Interviewer: The target is an Imm74 family immunity protein from Bacillales: MKIIGTSSYIKIQDFVGKSMIIEGEMIVNGFVAYKSSMTHWEEPNRHIIVSDEDRERLIKAVVEESKNKGFSIEFE

The starting antibody Fv, numbered sequentially along each chain, is: VH: EVKLVESGGGLVKPGGSLKLSCTASGIELRRYEMSWVRQIPEKRLEWVASIMRRGSAYYPDSVKGRFTISRDNVRNILYLQMSSLRSEDTALYYCARLSYKDYWGQGTLVTVSS VL: DIVMTQAAFSNPVTLGTSASISCRSTKSVDEDDFFYNFYWYLQKPGQSPQLLIYQVSELASGVPDRFSSSGSGTDFTLRISRVEAEDVGVYYCAQEYLVSVTFGGGTKLEIK

Here is the predicted structure of the unmutated complex.
Amino acid sequence: MKIIGTSSYIKIQDFVGKSMIIEGEMIVNGFVAYKSSMTHWEEPNRHIIVSDEDRERLIKAVVEESKNKGFSIEFE
Amino acid sequence: EVKLVESGGGLVKPGGSLKLSCTASGIELRRYEMSWVRQIPEKRLEWVASIMRRGSAYYPDSVKGRFTISRDNVRNILYLQMSSLRSEDTALYYCARLSYKDYWGQGTLVTVSS
Amino acid sequence: DIVMTQAAFSNPVTLGTSASISCRSTKSVDEDDFFYNFYWYLQKPGQSPQLLIYQVSELASGVPDRFSSSGSGTDFTLRISRVEAEDVGVYYCAQEYLVSVTFGGGTKLEIK
């Protein structure tokens, strides 16, 4: 999983190349991501439904990847 | 339709203070990082303040300690309190969201002159 | 401190031909740096700036695909294929690190 962050969102890419923008906020030594913003994949995959199971799987993967980079990502 | 409308600009003497307002419609300011960006007429853009969704504020060194960004989430208004104004603060001041989807007002002119 | 350098004017272009606008940053892109971003903005005459490109090469919503952007390290290029009259204006690059944003001086696109 690839994660690119800014002060107001992160962009994630899964292993098959689908990407998602997740809204959030930079904090001291970390980022707080908002689960409620995990509603759509970016084009060309916008038609693919983001299920609750997908969301939980993505959250786990993002949290694990952030630990590998020494940077805290928390979800609310 | 998102609309940002700045107001409160004008002529002020060096050392003076001015409070800018940005009234928003079609967008809830409480959901976003919001910014002030100024433009010296027909020249460069300069970022001057951002406020995070949770209220943390950030400034460049050029205005830190003199400018304060704040937000009234109930009235949906973004503010920039400017103090100890200098001639180099003369600019058109934009209210903006600076993200993958941007919004800008039309700006309000601040002139700092003796 | 970051400085973004652009030429003040592009080479004048004929409508329907291609244009390129360059931007150089004093800070290199770090692939391990989490809070880095790069933008292109257009300011048409009498208007506020508008986003064209974010994340170096991603088109903003509603921007035609005749705009493209590439770059790495300190050198970035915006390309406009088939320049139209509506493309006239000043093009700004901008670099974001953490929350701080630094804009280039702008490049005015001129039509022959």

Designer: All structures and effects here come from comparing computed models, not from measurement.

Interviewer: With the starting design as the template, what does VH Y100F do?

Designer: VH Y100 lies against target Y9, I21 and E23 and hydrogen-bonds to E23. Predicted affinity falls with the replacement. The mutant cannot be placed reliably, so its contacts are unknown, but losing the hydroxyl that bonds to the carboxylate is a plausible cause.

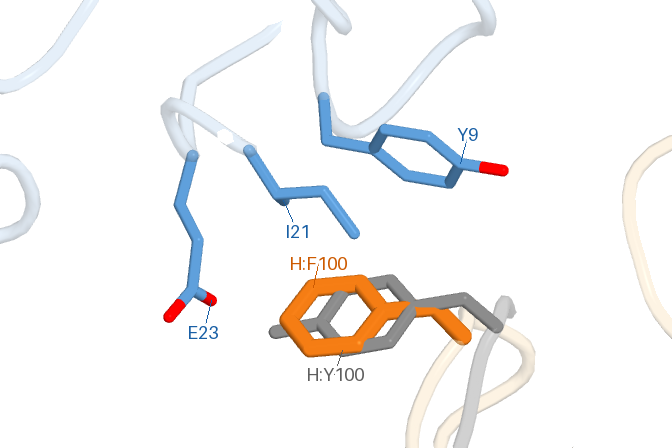
VH Y100F beside target Y9, I21 and E23, with the old side chain gray, the new one orange and target residues blue. The close-ups each come from a single predicted structure, whose polar contacts are dashed; the discussion ignores those that don't recur across predictions.

Interviewer: What about VL F35L?

Designer: VL F35 touches target T6, M26, F31 and F71. Leucine is disfavored by the calculation. It holds no consistent contact, and VL Q55 loses its hydrogen bond to target Y9. This largely hydrophobic patch may need a ring's broad surface.

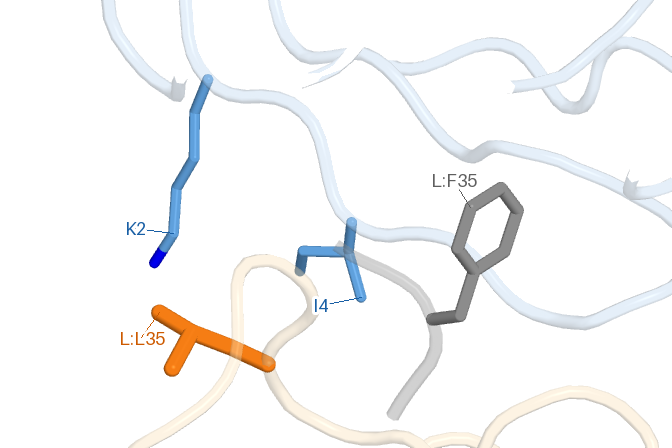
VL F35L near target K2 and I4, with the old binder overlaid on the new pose.

Interviewer: And VH M52R?

Designer: The methionine rests on target S7 and E25. Its replacement is computed to be unfavorable. Arginine touches only E25, forming no salt bridge, and VH E33 stops bonding to target S7. Nonpolar packing seems more useful here than charge.

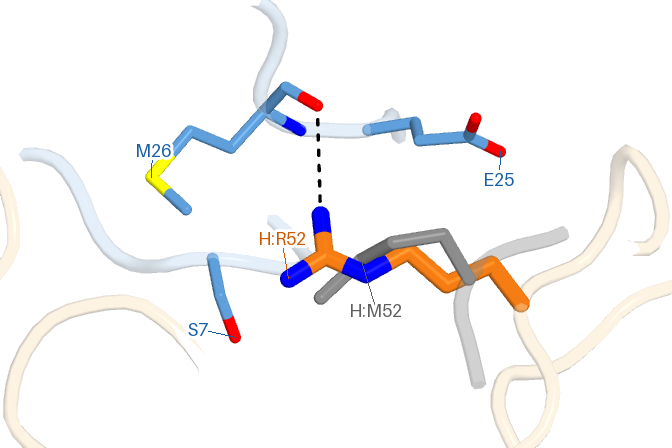
VH M52R with target S7, E25 and M26.

Interviewer: How does VH R54V/VL F35Q fare?

Designer: VH R54 contacts target E25 and V32 and forms a salt bridge with E76, while VL F35 covers the hydrophobic patch. Predicted affinity falls. Valine keeps the E25 contacts and VH R53 takes over the salt bridge, but glutamine reaches only target M26. Reduced packing at either site could be responsible.

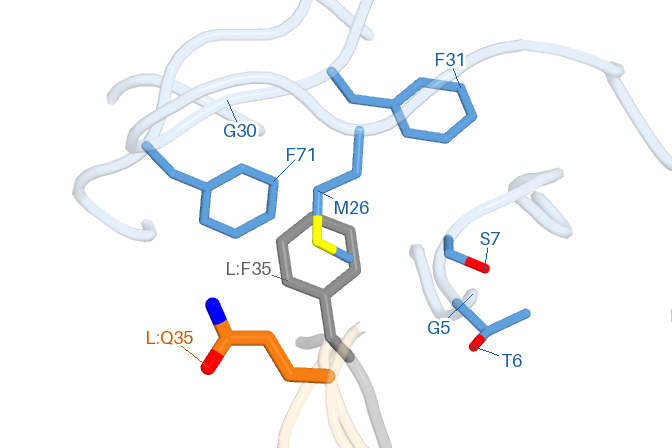
VL F35Q among target T6, M26, F31 and F71.

Interviewer: What happens with VH E33Y?

Designer: This CDR-H1 glutamate hydrogen-bonds to target S7 and touches S8. Predicted affinity rises, and the mutant becomes the template. Tyrosine keeps only the S8 contact. Target S7 also loses its bond to VL E96 but gains one to the VL V99 backbone. Removing a charge from the interface may help, though the contacts alone don't explain the gain.

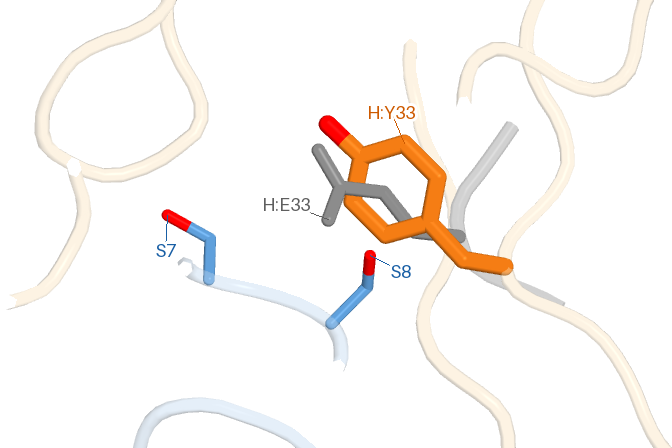
VH E33Y beside target S7 and S8.

Interviewer: What does VL F35L do on this template?

Designer: Here VL F35 touches target M26 and shares a backbone hydrogen bond with G5. Leucine is strongly disfavored by the calculation. It keeps both contacts, but VH Y58 leaves target M26, and VL E96 replaces VL V99 in bonding to target S7. The ring may help seat neighboring loops.

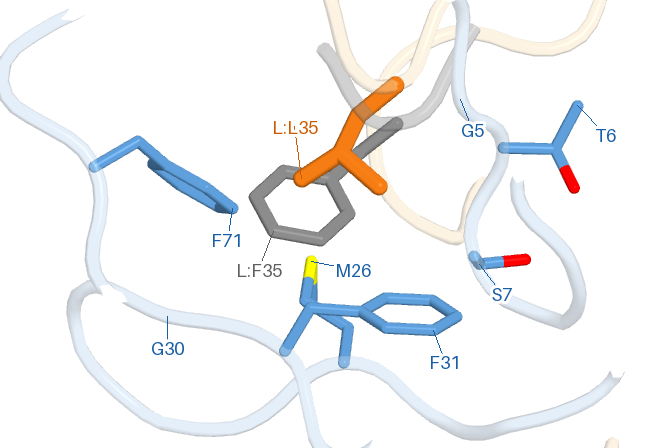
VL F35L with target G5, M26, F31 and F71.

Interviewer: And VH Y100N/VL Q55R/VL V99L?

Designer: VH Y100 spans target Y9, I21 and E23, VL Q55 bonds to target Y9, and VL V99 contacts target S7 and M26. Predicted affinity falls sharply. On the target, asparagine bonds to S8 and touches Y9, arginine shifts to I4 and T6, and leucine retains only M26. The salt bridge from VH R97 to target E23 also disappears. Leaving E23 without these partners is probably costly, although the replacements cannot be separated.

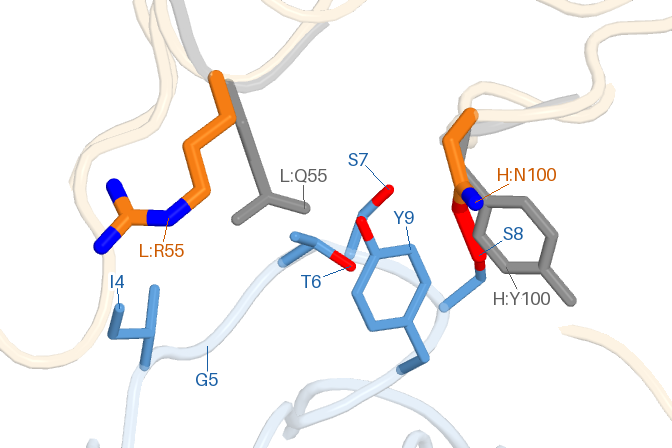
VH Y100N/VL Q55R near target I4, T6, S8 and Y9, with the old binder overlaid on the new pose.

Interviewer: What about VH R53V/VL D33S/VL F34P?

Designer: VH R53 contacts target E25 and Y34, and VL D33 grazes target G5. VL F34 nestles among target I3, G5, I10, F31, F71 and I73. The combination is computed to be highly unfavorable. Valine and serine preserve their predecessors' contacts, whereas proline merely brushes G5. Emptying that hydrophobic pocket is the likeliest cause, and proline may also constrain CDR-L1.

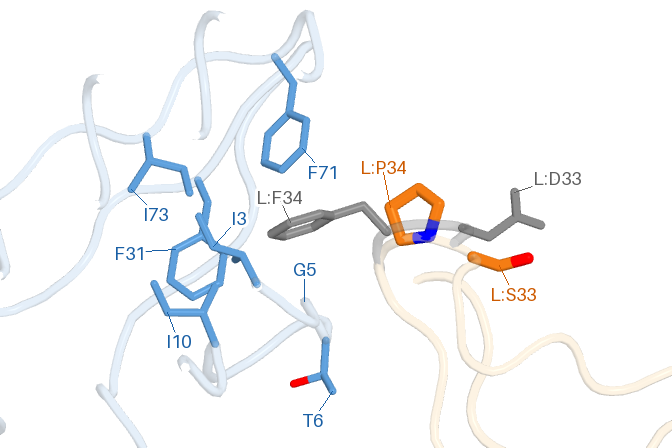
VL D33S/F34P with target I3, G5, I10, F31, F71 and I73.

Interviewer: How does VL F35T compare with the template?

Designer: The phenylalanine contacts target M26 and the G5 backbone. With threonine, predicted affinity falls steeply. The new residue has no lasting contact, and both VH Y58 and VL V99 come off target M26. A short, branched side chain is probably too small to support this cluster.

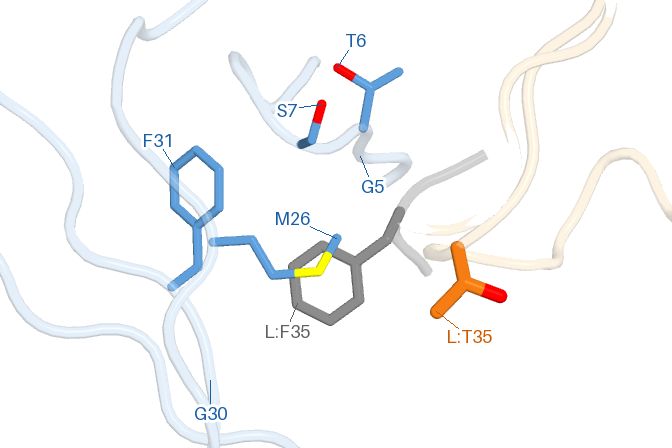
VL F35T near target G5, M26 and F31.

Interviewer: What comes of VH R53Y/VL N37Y?

Designer: VH R53 bonds through its backbone to target E25 and leans on Y34. VL N37 touches target T6 and bonds to Y9. This pair is heavily disfavored by the calculation. No dependable arrangement of the complex emerges, so contacts cannot explain the result. Either ring might crowd its site.

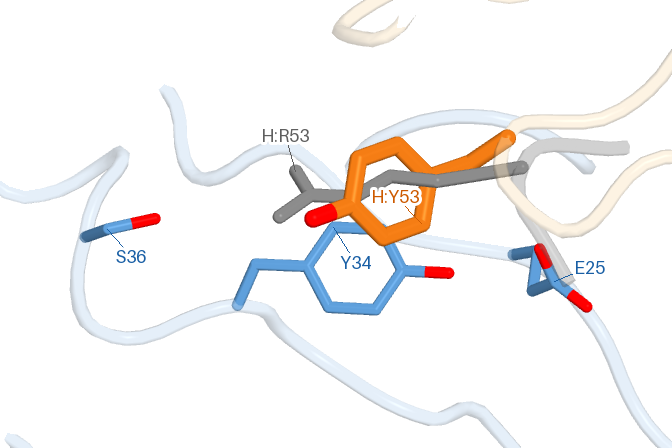
VH R53Y with target E25, Y34 and S36.

Interviewer: And VL F34T/N37S?

Designer: VL F34 fills the pocket around target I10, F31 and F71, and VL N37 contacts target T6 and Y9. Predicted affinity falls. Threonine retains only F71, while serine skims T6 and Y9 without the hydrogen bond. Both side chains appear too short, though their shares of the loss are unknown.

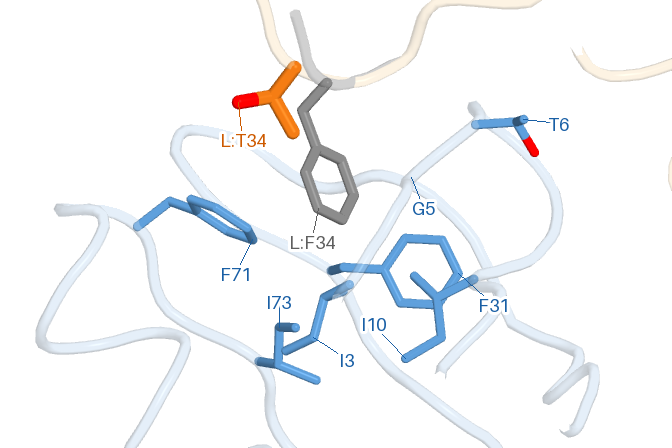
VL F34T among target I3, I10, F31, F71 and I73.

Interviewer: What does VL F35R do?

Designer: It replaces the residue lying on target M26 and bonding to the G5 backbone, and is computed to be very unfavorable. Arginine hardly reaches M26, the backbone bond goes, and VH Y58 and VL V99 lose M26 too. VH R54 gains a salt bridge with target E25, apparently too little to offset placing a charge at a hydrophobic patch.

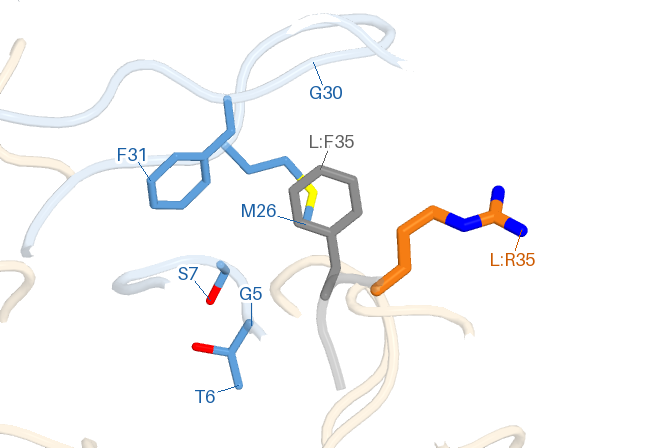
VL F35R beside target G5, M26 and F31.

Interviewer: How about VL N37D/E96D?

Designer: VL N37 contacts target T6 and Y9, while VL E96 only grazes target S7. The mutant is favored by the calculation and becomes the template. VL D37 keeps the asparagine's contacts and adds packing against target Y9, which VL Q55 releases. VL D96 hydrogen-bonds to target S7, and VH S99 to target S8. Short carboxylates may fit this hydroxyl-rich stretch well, but neither replacement can be credited alone.

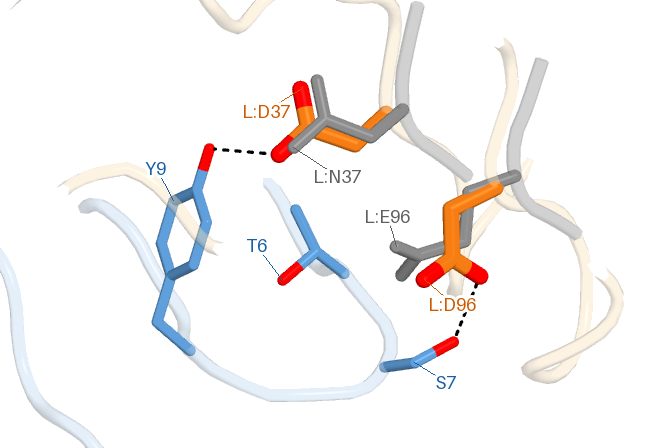
VL N37D/E96D with target T6, S7 and Y9.

Interviewer: What happens with VH L98Q/VL D96Y?

Designer: VH L98 lightly touches target S8, and VL D96 bonds to target S7. Predicted affinity falls a long way. Glutamine remains marginal, and tyrosine finds no stable contact. Target S7 loses its bonds to both VL D96 and the VL V99 backbone, which suggests that a bulky ring suits this polar site poorly, though the glutamine may contribute.

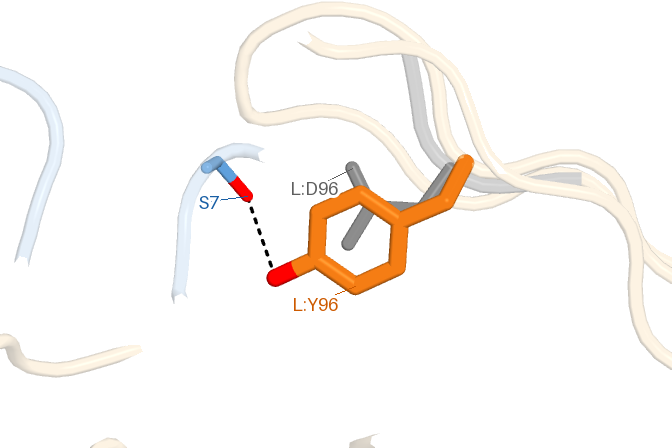
VL D96Y beside target S7.

Interviewer: And VL F35D/Y36S?

Designer: In this template both residues bond backbone to backbone with target G5, and VL F35 also covers target T6, M26 and F31. The pair is strongly disfavored by the calculation. Both new residues make only glancing contact, the bonds to G5 vanish, and VL F34 loses target F31. The aromatic side chains probably help hold the loop's backbone against the target.

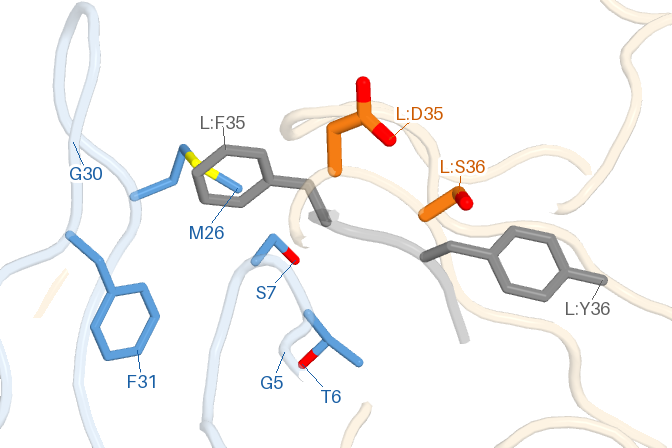
VL F35D/Y36S near target G5, T6, M26 and F31.

Interviewer: What about VH M52F/VL F35Y/VL V99A?

Designer: VH M52 touches target S7 and E25, VL F35 contacts target G5, T6, M26 and F31, and VL V99 contacts target S7 and M26. Predicted affinity rises, making this the template. VH F52 adds target S8 to its contacts. VL Y35 exchanges target F31 for F71 and hydrogen-bonds to the backbone of I27 and G30. VL A99 keeps target M26 but drops the S7 bond, and VH Y32 now meets target E23. Tyrosine plausibly adds a polar anchor while preserving aromatic packing, but its effect is not isolated.

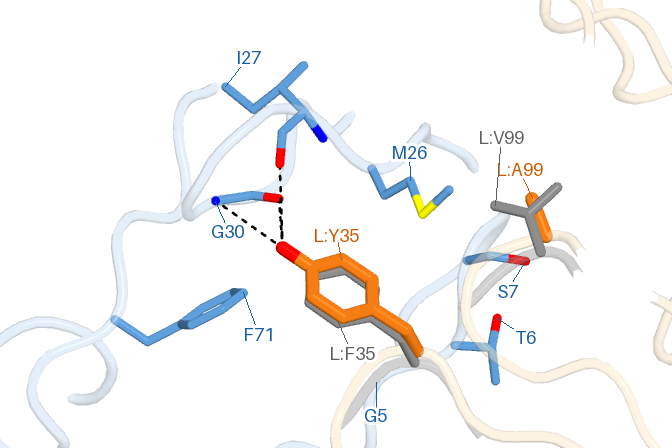
VL F35Y/V99A with target G5, S7, M26, I27, G30 and F71.

Interviewer: How does VH R97P/VH Y100R/VL F34L fare?

Designer: VH R97 forms a salt bridge with target E23, VH Y100 contacts target Y9, I21 and E23, and VL F34 sits among target G5, I10, F31 and F71. The mutant is computed to be unfavorable. Proline makes no persistent contact, although VH R100 and VH K101 both pair with target E23, and the arginine still touches Y9 and I21. Leucine reaches only target F71, so the new salt bridges may fail to compensate for an underfilled pocket.

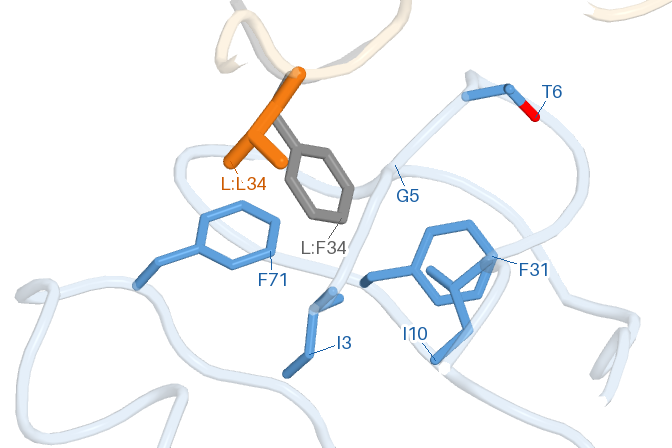
VL F34L among target G5, I10, F31 and F71.

Interviewer: Which design is best overall?

Designer: The one carrying VH E33Y/M52F and VL F35Y/N37D/E96D/V99A. Its predicted affinity is far above that of the start, and its interface is modelled with confidence: VH: EVKLVESGGGLVKPGGSLKLSCTASGIELRRYYMSWVRQIPEKRLEWVASIFRRGSAYYPDSVKGRFTISRDNVRNILYLQMSSLRSEDTALYYCARLSYKDYWGQGTLVTVSS VL: DIVMTQAAFSNPVTLGTSASISCRSTKSVDEDDFYYDFYWYLQKPGQSPQLLIYQVSELASGVPDRFSSSGSGTDFTLRISRVEAEDVGVYYCAQDYLASVTFGGGTKLEIK

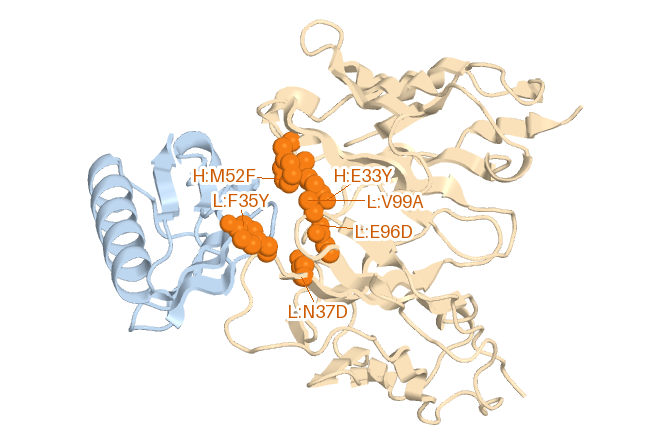
The final complex, with the target pale blue, the binder pale orange and side chains that differ from the start as orange spheres.

Interviewer: What does this target want from a binder?

Designer: The predictions favor an aromatic CDR-L1. That means phenylalanine at VL 34 in the pocket formed by target I10, F31 and F71, and a ring at VL 35 over target M26, where tyrosine can also bond to the target's backbone. The backbones of VL 35 and 36 pair with target G5.

Along target T6 to Y9, they favor aspartates at VL 37 and 96, introduced together, and tyrosine at VH 33. Phenylalanine at VH 52 and alanine at VL 99 fit as part of a combination. The best model also keeps VH Y100 and VH R97 on target E23, VH R54 on target E25 and E76, VH Y58 on target M26, and VL E58 on target K11.

They disfavor nonaromatic residues at VL 35, even leucine, as well as arginine at VH 52 and removal of the VH Y100 hydroxyl. On the evidence of combined replacements, they also argue against shrinking VL 34 or putting bulky rings at VL 37 and 96.